The target is bacterial D-aminoacyl-tRNA deacylase.

Target sequence: MVALVQRVSEAAVEIDGAPVGAIEHGLLILLGVHEDDTRTESAWCAEKCARLRVFPDADGKMDESLLDTGGDALVVPQFTLYGDTSVGNRPSFTEAAPPDRADRLYEHFVRELEGHLGQDVPTGEFGAMMDVRLTNDGPVTLWVERRADE

Starting nanobody binder, numbered sequentially along its chain: QVQLQESGGGLVQAGGSLRLSCTTSGFTGRPNFLSWFRQAPGEEREFVGAIVASIGLTDYADSVKGRFTISRDNAKNTFYLQMNSLKTEDTAVYYCAKNYRVAFFSLAESYEYWGQGTQVTVSS

Predicted structure:
């Protein structure tokens, strides 16, 4: 499982000109589900995202998590994170989980993250065409990955 | 301390206009999105509309679309509801509502912070 994490001052998802989920200060999480993923990788990634120390403390050092700040998360499904571009210019997505399994593990990730944060986690819509809008605050962008063979 | 305060309610004749204000204070960061709801006597709170101000994204209930407009001031601490072509059915207490996160903008349960409300009365 991969979570592409961006620190944001704001983020929103738009479908058909209407907002479907938004946060102010927090993390935008683009989530890719691997074909070998289980609930174990999902739970690990959700806890990591909740505890990731990327927010400034009183001295301006990156030392605070979502749990420490009470900040929010917006989770967007993004299977294209498993795009393989190593051969030719057309991406291959053979490592991404099939849609039904990806949707279940995406939902599991969201529920696990809600459990850690003690609050609702807005999401995009699985399988929808979405406009994702954000202001990256920093910038701060991190690749959080957990594989089933770890 | 976090506060929302509505103002600008009153009595207006049908076809008239009013502008409501919602002043925000004590919120962490810059208030970026806010929703308006209304409640007629004996009714549940009804969604009126929402704004995500930084990207200019708005949504409105079908009953007010084309008549009502939500905006934010340049100082980014006051939100407005411009109500035009008012109808007697628009008579209600109007509330502004806010949260730091919203999964469903049209659901009152999405919002933790509410103002006290301002009465709008539209006479025929």
């Amino acid at each position: 499982m991969v979570a592409l994490v961006q620190r944001v001052s704001e983020a929103a998802v738009e479908i058909d000109g209407a907002p479907v989920g938004a946060i102010e200060h927090g993390l935008l999480i683009l989530l890719g589900v691997h074909e070998d993923d289980t609930r174990t990788e999902s739970a690990w990634c959700a806890e990591k995202c909740a505890r990731l120390r990327v927010f400034p403390d009183a001295d301006g050092k990156m030392d605070e998590s979502l749990l420490d700040t009470g900040g929010d998360a917006l989770v967007v499904p993004q299977f294209t994170l498993y795009g393989d571009t190593s051969v030719g210019n057309r991406p291959s997505f053979t490592e991404a989980a099939p849609p039904d399994r990806a949707d279940r593990l995406y939902e599991h990730f969201v529920r696990e993250l809600e459990g850690h944060l003690g609050q609702d986690v807005p999401t995009g819509e699985f399988g929808a065409m979405m406009d994702v809008r954000l202001t990256n605050d920093g910038p701060v962008t991190l690749w959080v990955e957990r594989r089933a063979d770890e | 301390q976090v506060q929302l305060q509505e103002s600008g309610g009153g009595l207006v004749q049908a076809g008239g206009s009013l502008r409501l204000s919602c002043t925000t204070s004590g919120f962490t960061g810059r208030p970026n999105f806010l929703s308006w709801f209304r409640q007629a006597p004996g009714e549940e709170r009804e969604f009126v509309g929402a704004i995500v101000a930084s990207i200019g994204l708005t949504d409105y209930a079908d009953s007010v679309k084309g008549r009502f407009t939500i905006s934010r001031d340049n100082a980014k601490n006051t939100f407005y509801l411009q109500m035009n072509s008012l109808k007697t059915e628009d008579t209600a207490v109007y509330y502004c509502a806010k949260n730091y996160r919203v999964a469903f903008f049209s659901l009152a349960e999405s919002y933790e912070y509410w103002g006290q409300g301002t009465q709008v009365t539209v006479s025929s």

Every structure and binding outcome described here is computed rather than measured.

## Design 1

Problem: Binder F33, in CDR1, rests against target A22, I23 and E24. Binder R101, in CDR3, forms a salt bridge with target D72, hydrogen-bonds to Q119 and touches P122. What do the swaps F33I and R101P do together?

Solution: Computed binding goes down sharply, so the start remains the working design. No reliable pose emerges. Proline removes the positive charge and constrains the backbone, a plausible cause, though neither swap is isolated here.

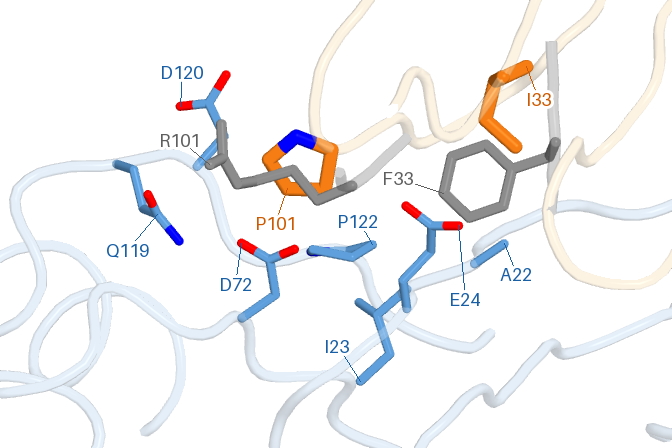
R101P and F33I near target A22, E24, D72 and Q119, with old side chains gray, new ones orange and target residues blue. Dashes in these pictures mark polar contacts in a single prediction; only those that persist from model to model count as bonds in the text.

## Design 2

Problem: In CDR3, binder K98 makes a salt bridge with target E24, while binder Y100 touches it and pairs with its backbone. How does a design with K98R and Y100I fare?

Solution: It comes out far behind in the prediction and cannot be placed with confidence. The charge is retained, so altered side-chain shape around E24 may be responsible.

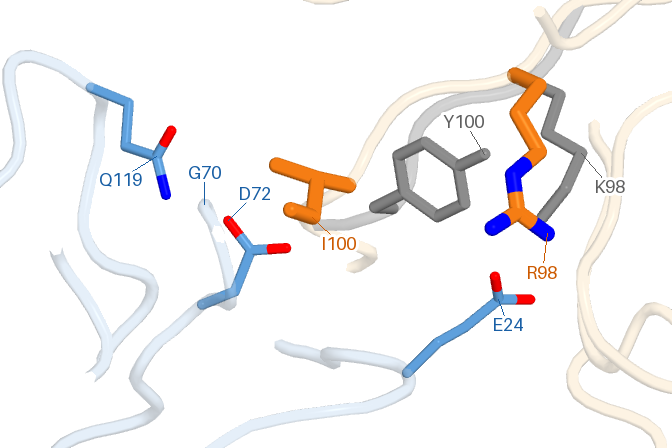
Y100I and K98R laid onto the working design's pose, near target E24 and D72.

## Design 3

Problem: Binder N32, in CDR1, lies against target E24 and shares a backbone hydrogen bond with it. What follows from N32H?

Solution: The swap is predicted to impair binding severely, leaving the pose uncertain. A histidine ring may fit poorly where the smaller amide sits.

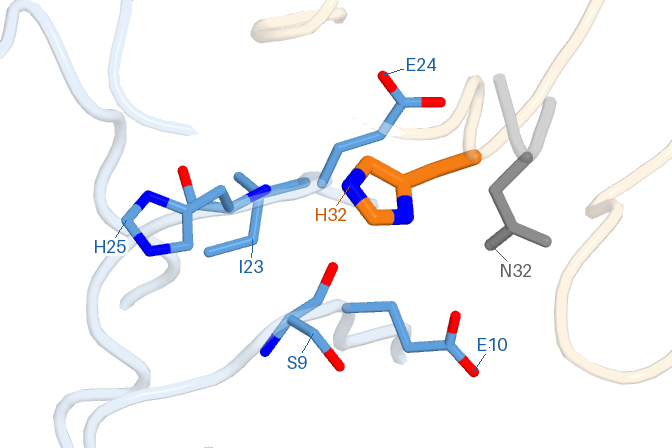
N32H laid onto the working design's pose, near target E10, E24 and H25.

## Design 4

Problem: Binder G29, in CDR1, has no consistent contact with the target. What does G29F do?

Solution: It is predicted to strengthen binding and joins the working design. F29 rests on target H25, and this added surface probably helps. Elsewhere, binder N32 gains a hydrogen bond to target E10, while binder R101 loses its bond to target Q119.

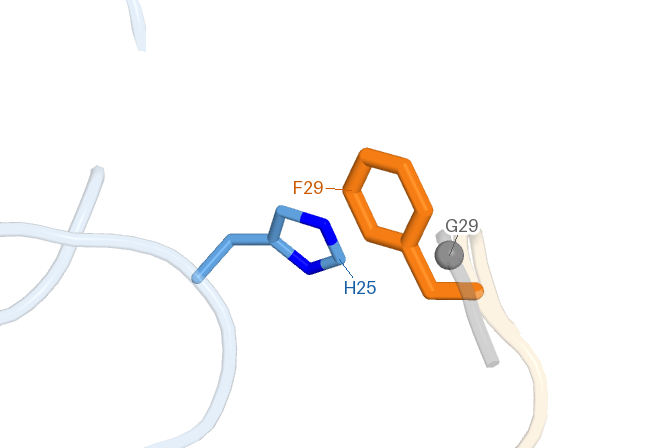
G29F beside target H25.

## Design 5

Problem: Binder F33 touches target A22, I23 and E24. What happens with F33I alone?

Solution: Computed binding goes up, and the swap is kept. I33 holds the same neighbors and adds a backbone hydrogen bond to target E24, perhaps because a smaller side chain lets the chains settle closer. This points to R101P as the trouble in design 1, although position 29 also differs.

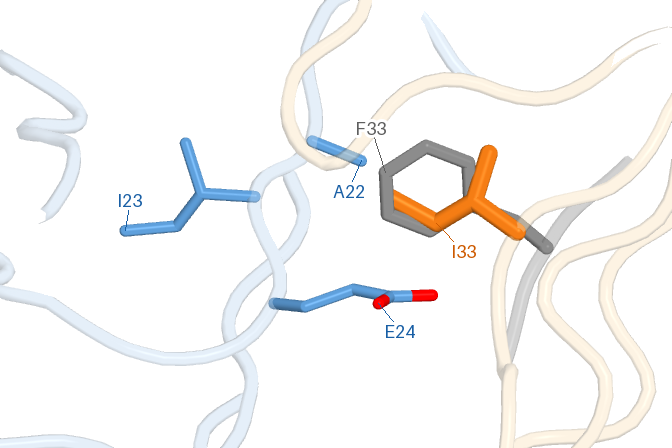
F33I beside target A22, I23 and E24.

## Design 6

Problem: Binder L57, in CDR2, touches target E14 and P19, and binder R101 pairs with target D72. How do L57F and R101W perform?

Solution: The design is far inferior by the score, with no dependable pose. Either ring could crowd the interface, and tryptophan cannot replace the salt bridge.

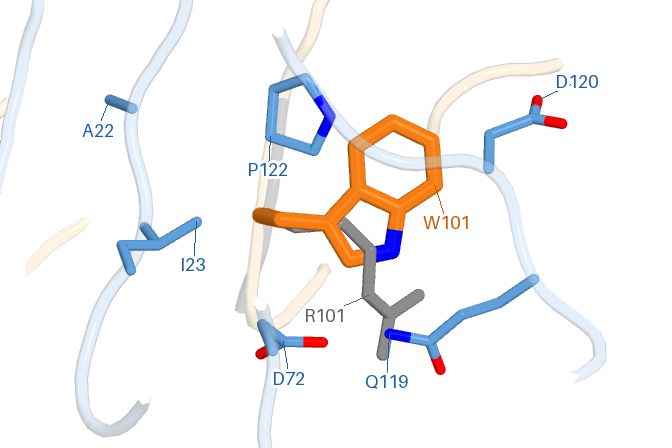
R101W near target D72, Q119 and P122.

## Design 7

Problem: Binder A103, in CDR3, sits against target P122. What is the effect of A103Y?

Solution: It is predicted to weaken binding greatly. Y103 still touches target P122, so the contacts do not explain the drop. The space may simply suit a small residue.

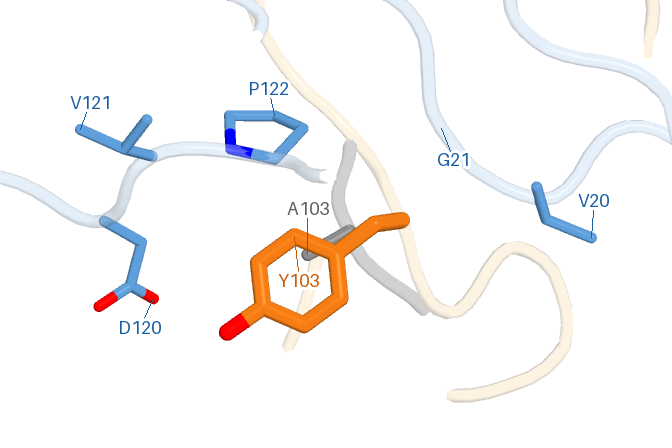
A103Y near target V20, D120 and P122.

## Design 8

Problem: Binder S54, in CDR2, hydrogen-bonds to target E10, and the backbone of binder Y100 pairs with that of target E24. What comes of S54Q and Y100F?

Solution: Computed binding goes down steeply, and the binder's placement is unresolved. Glutamine's extra length or the loss of tyrosine's hydroxyl could be the cause.

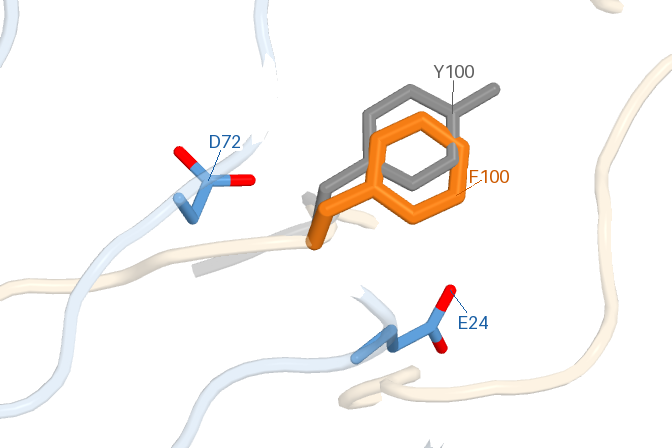
Y100F laid onto the working design's pose, near target E24 and D72.

## Design 9

Problem: Binder N32 hydrogen-bonds to target E10 and E24, and binder V102, in CDR3, pairs backbone to backbone with target A22. What do N32E and V102I do?

Solution: They come out far behind in the prediction. The backbone bonds survive, but E32 loses the bond to target E10 and puts a negative charge beside it. Repulsion is a likely contributor, though V102I may share the blame.

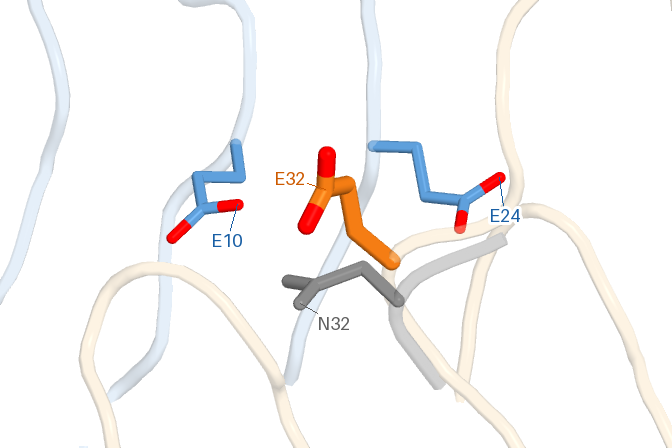
N32E near target E10 and E24.

## Design 10

Problem: Binder F29 rests on target H25, and binder R101 meets target D72, Q119 and P122. How does F29Y with R101P compare?

Solution: The pair is predicted to impair binding heavily and yields no trustworthy pose. R101P is again the suspect, as in design 1, but F29Y is not cleared.

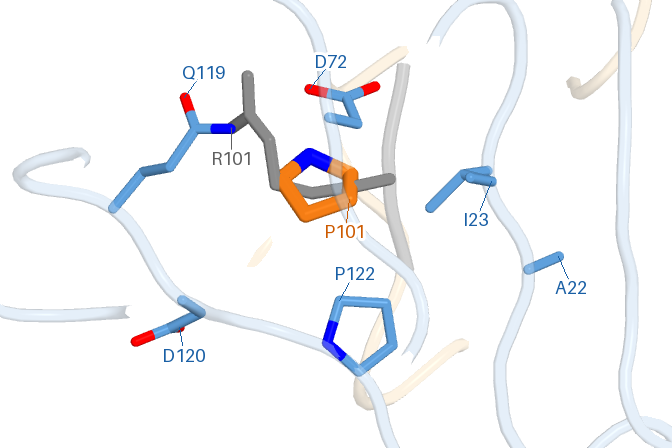
R101P near target D72, Q119 and P122.

## Design 11

Problem: In CDR1, binder P31 only grazes target E24, while binder I33 covers target A22, I23 and E24. What results from P31A and I33N?

Solution: The design is markedly inferior by the score, and its pose is unclear. Alanine may loosen the loop, and asparagine may lose the nonpolar packing that phenylalanine and isoleucine both provide.

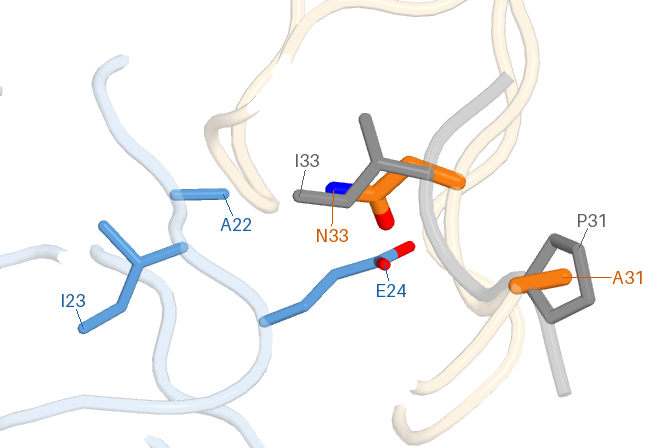
I33N and P31A laid onto the working design's pose, near target A22, I23 and E24.

## Design 12

Problem: Binder F105, in CDR3, lies across target P19, G21 and A22. What does F105T change?

Solution: Computed binding goes down a long way, with no convincing pose. Glycine and alanine offer a shallow surface that a broad ring probably covers much better than a short, polar threonine.

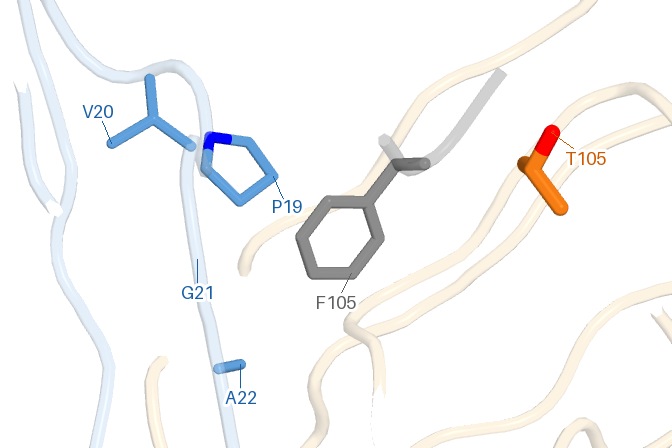
F105T beside target P19, V20, G21 and A22.

## Design 13

Problem: Binder F29 touches target H25, and binder R101 bridges to target D72. How do F29Y and R101E fare?

Solution: They are predicted to weaken binding drastically, and no settled pose appears. Glutamate would face the negative charge of target D72, making repulsion plausible, although F29Y is never tested alone.

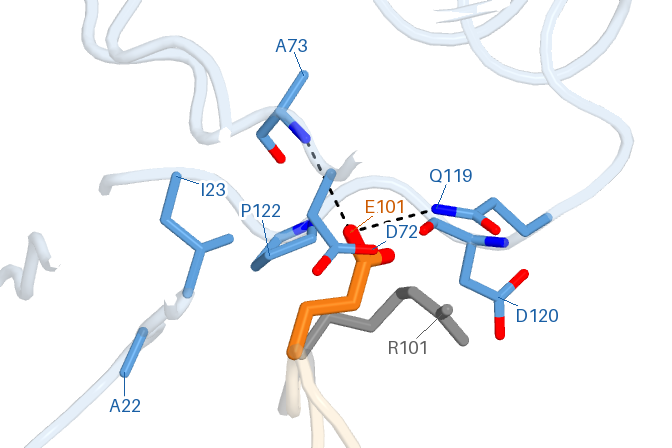
R101E near target D72, Q119 and D120.

## Design 14

Problem: In CDR2, binder S54 hydrogen-bonds to target E10, and binder I55 leans on target R133. What happens with S54R and I55R?

Solution: The design comes out far behind in the prediction, without a reliable placement. Two long side chains may crowd this patch, and R55 could repel target R133.

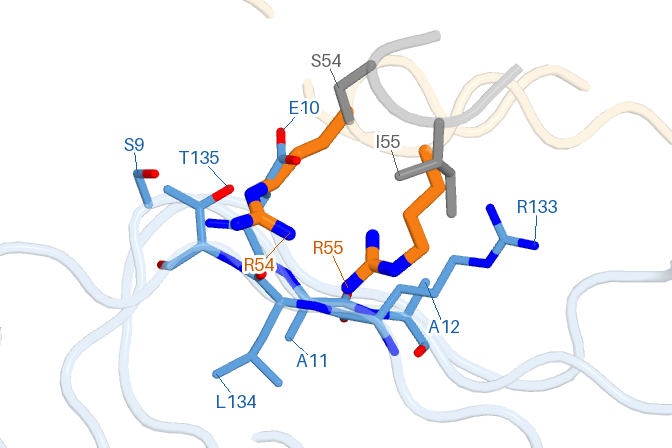
I55R and S54R laid onto the working design's pose, near target E10 and R133.

## Design 15

Problem: Binder F29 contacts target H25, and binder I55 contacts target R133. What do F29R and I55L bring?

Solution: They are predicted to improve binding, and both enter the working design. R29 still touches target H25, while L55 spreads over target E10, A11 and R133, adding a backbone hydrogen bond to R133. Binder L57, D59 and F105 gain contacts with target R133, A18 and V20, respectively, though binder S54 loses its bond to target E10. Leucine's shape may fit these strands better, but the credit cannot be divided.

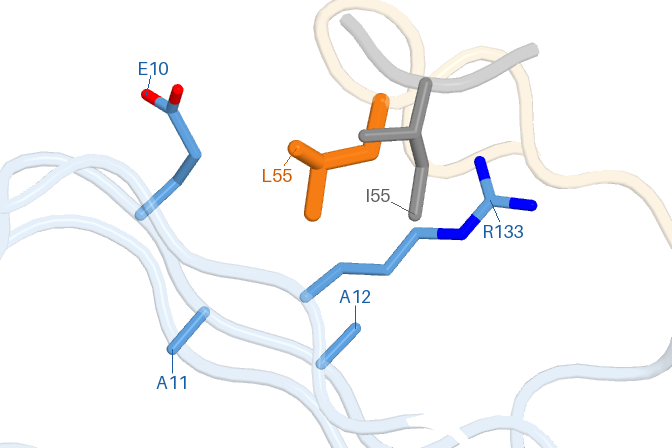
I55L near target E10, A11, A12 and R133.

## Design 16

Problem: Binder Y100 pairs with the backbone of target E24, and binder R101 holds the salt bridge to target D72. What follows from Y100R and R101K?

Solution: The design is far inferior by the score. R100 keeps the backbone pairing, takes over the salt bridge and bonds to the backbone of target G70. Binder K101, R29 and S54 gain hydrogen bonds to target Q119, H25 and E10, respectively. These added contacts leave the loss unexplained.

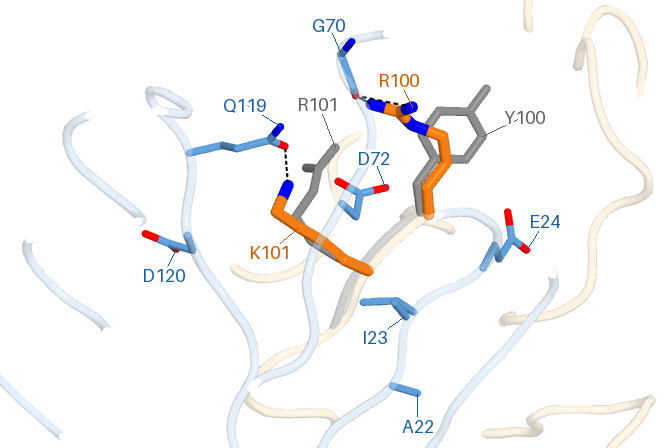
R101K and Y100R near target E24, G70, D72 and Q119.

## Design 17

Problem: Binder V102 shares a backbone hydrogen bond with target A22. What does V102L do?

Solution: Computed binding goes down substantially. L102 keeps the bond and now presses on A22, and binder S54 regains its bond to target E10. However, binder F105 loses target A22, and binder L55 loses target A11. A larger residue may displace its neighbors, which would also fit V102I in design 9.

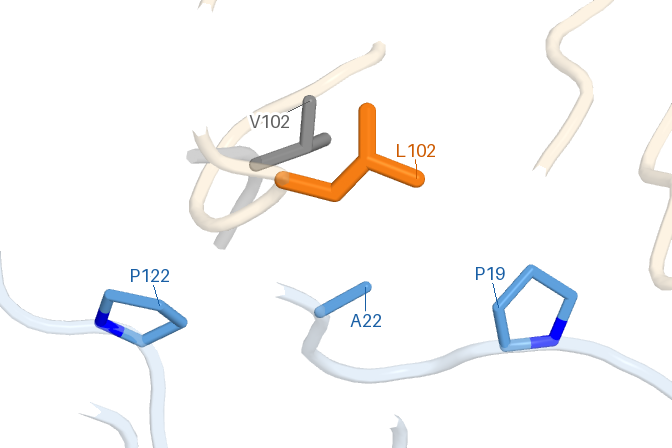
V102L near target P19, A22 and P122.

## Design 18

Problem: Binder S54 touches target E10, while binder F104, in CDR3, makes no lasting target contact. How do S54N and F104D perform?

Solution: They come out ahead in the prediction, and both are kept. N54 hydrogen-bonds to target E10, D104 just brushes target V20, and binder L55 extends to target A12 and L134. Asparagine may offer a suitable reach without the length of glutamine or arginine, though F104D could also contribute.

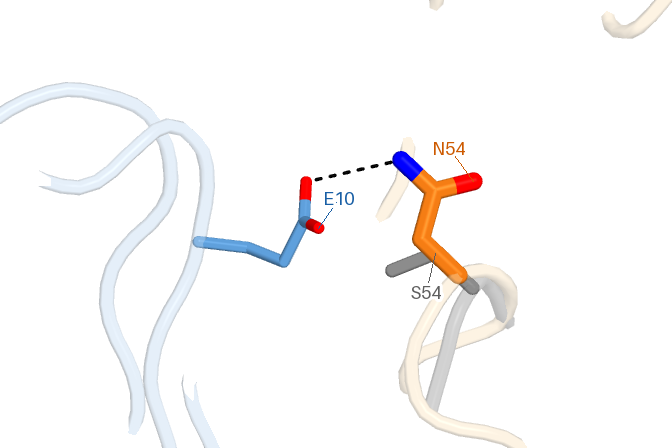
S54N beside target E10.

## What the predictions favor

Design 18 is the best overall and is far superior to the start by the score. It carries G29R, F33I, S54N, I55L and F104D.

Final sequence: QVQLQESGGGLVQAGGSLRLSCTTSGFTRRPNILSWFRQAPGEEREFVGAIVANLGLTDYADSVKGRFTISRDNAKNTFYLQMNSLKTEDTAVYYCAKNYRVADFSLAESYEYWGQGTQVTVSS

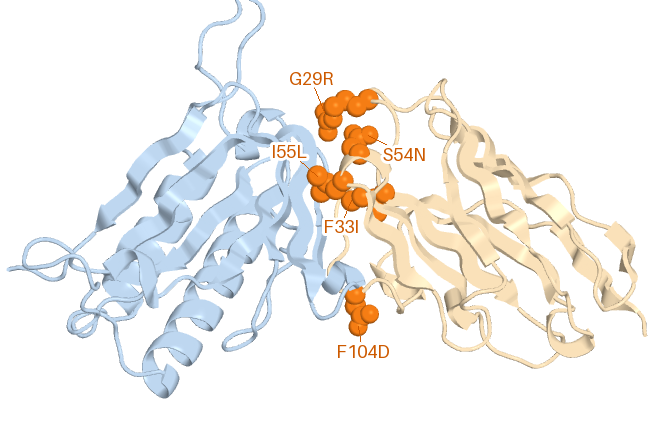
The final complex, with the target pale blue, the binder pale orange and side chains that differ from the start as orange spheres.

The predictions favor a binder anchored along target A22 to E24, through backbone hydrogen bonds at binder positions 32, 33, 100 and 102 and a salt bridge from K98. Around this anchor they prefer a small neutral amide at 32, isoleucine at 33, compact residues at 102 and 103, and an aromatic ring at 105 over target P19 to A22. Binder Y100 and R101, the latter paired with target D72, seem worth keeping, although neither is swapped alone.

In CDR2, the favored combination is a short hydrogen-bond donor at 54 facing target E10, with leucines at 55 and 57 against target R133. Binder position 29 appears to benefit from a side chain that reaches target H25.

The predictions argue against extra bulk at binder positions 32, 102 and 103, and against a small polar residue at 105. Less directly, the paired swaps warn against proline at 101, acidic residues facing target E10 or D72, and a positive charge facing target R133.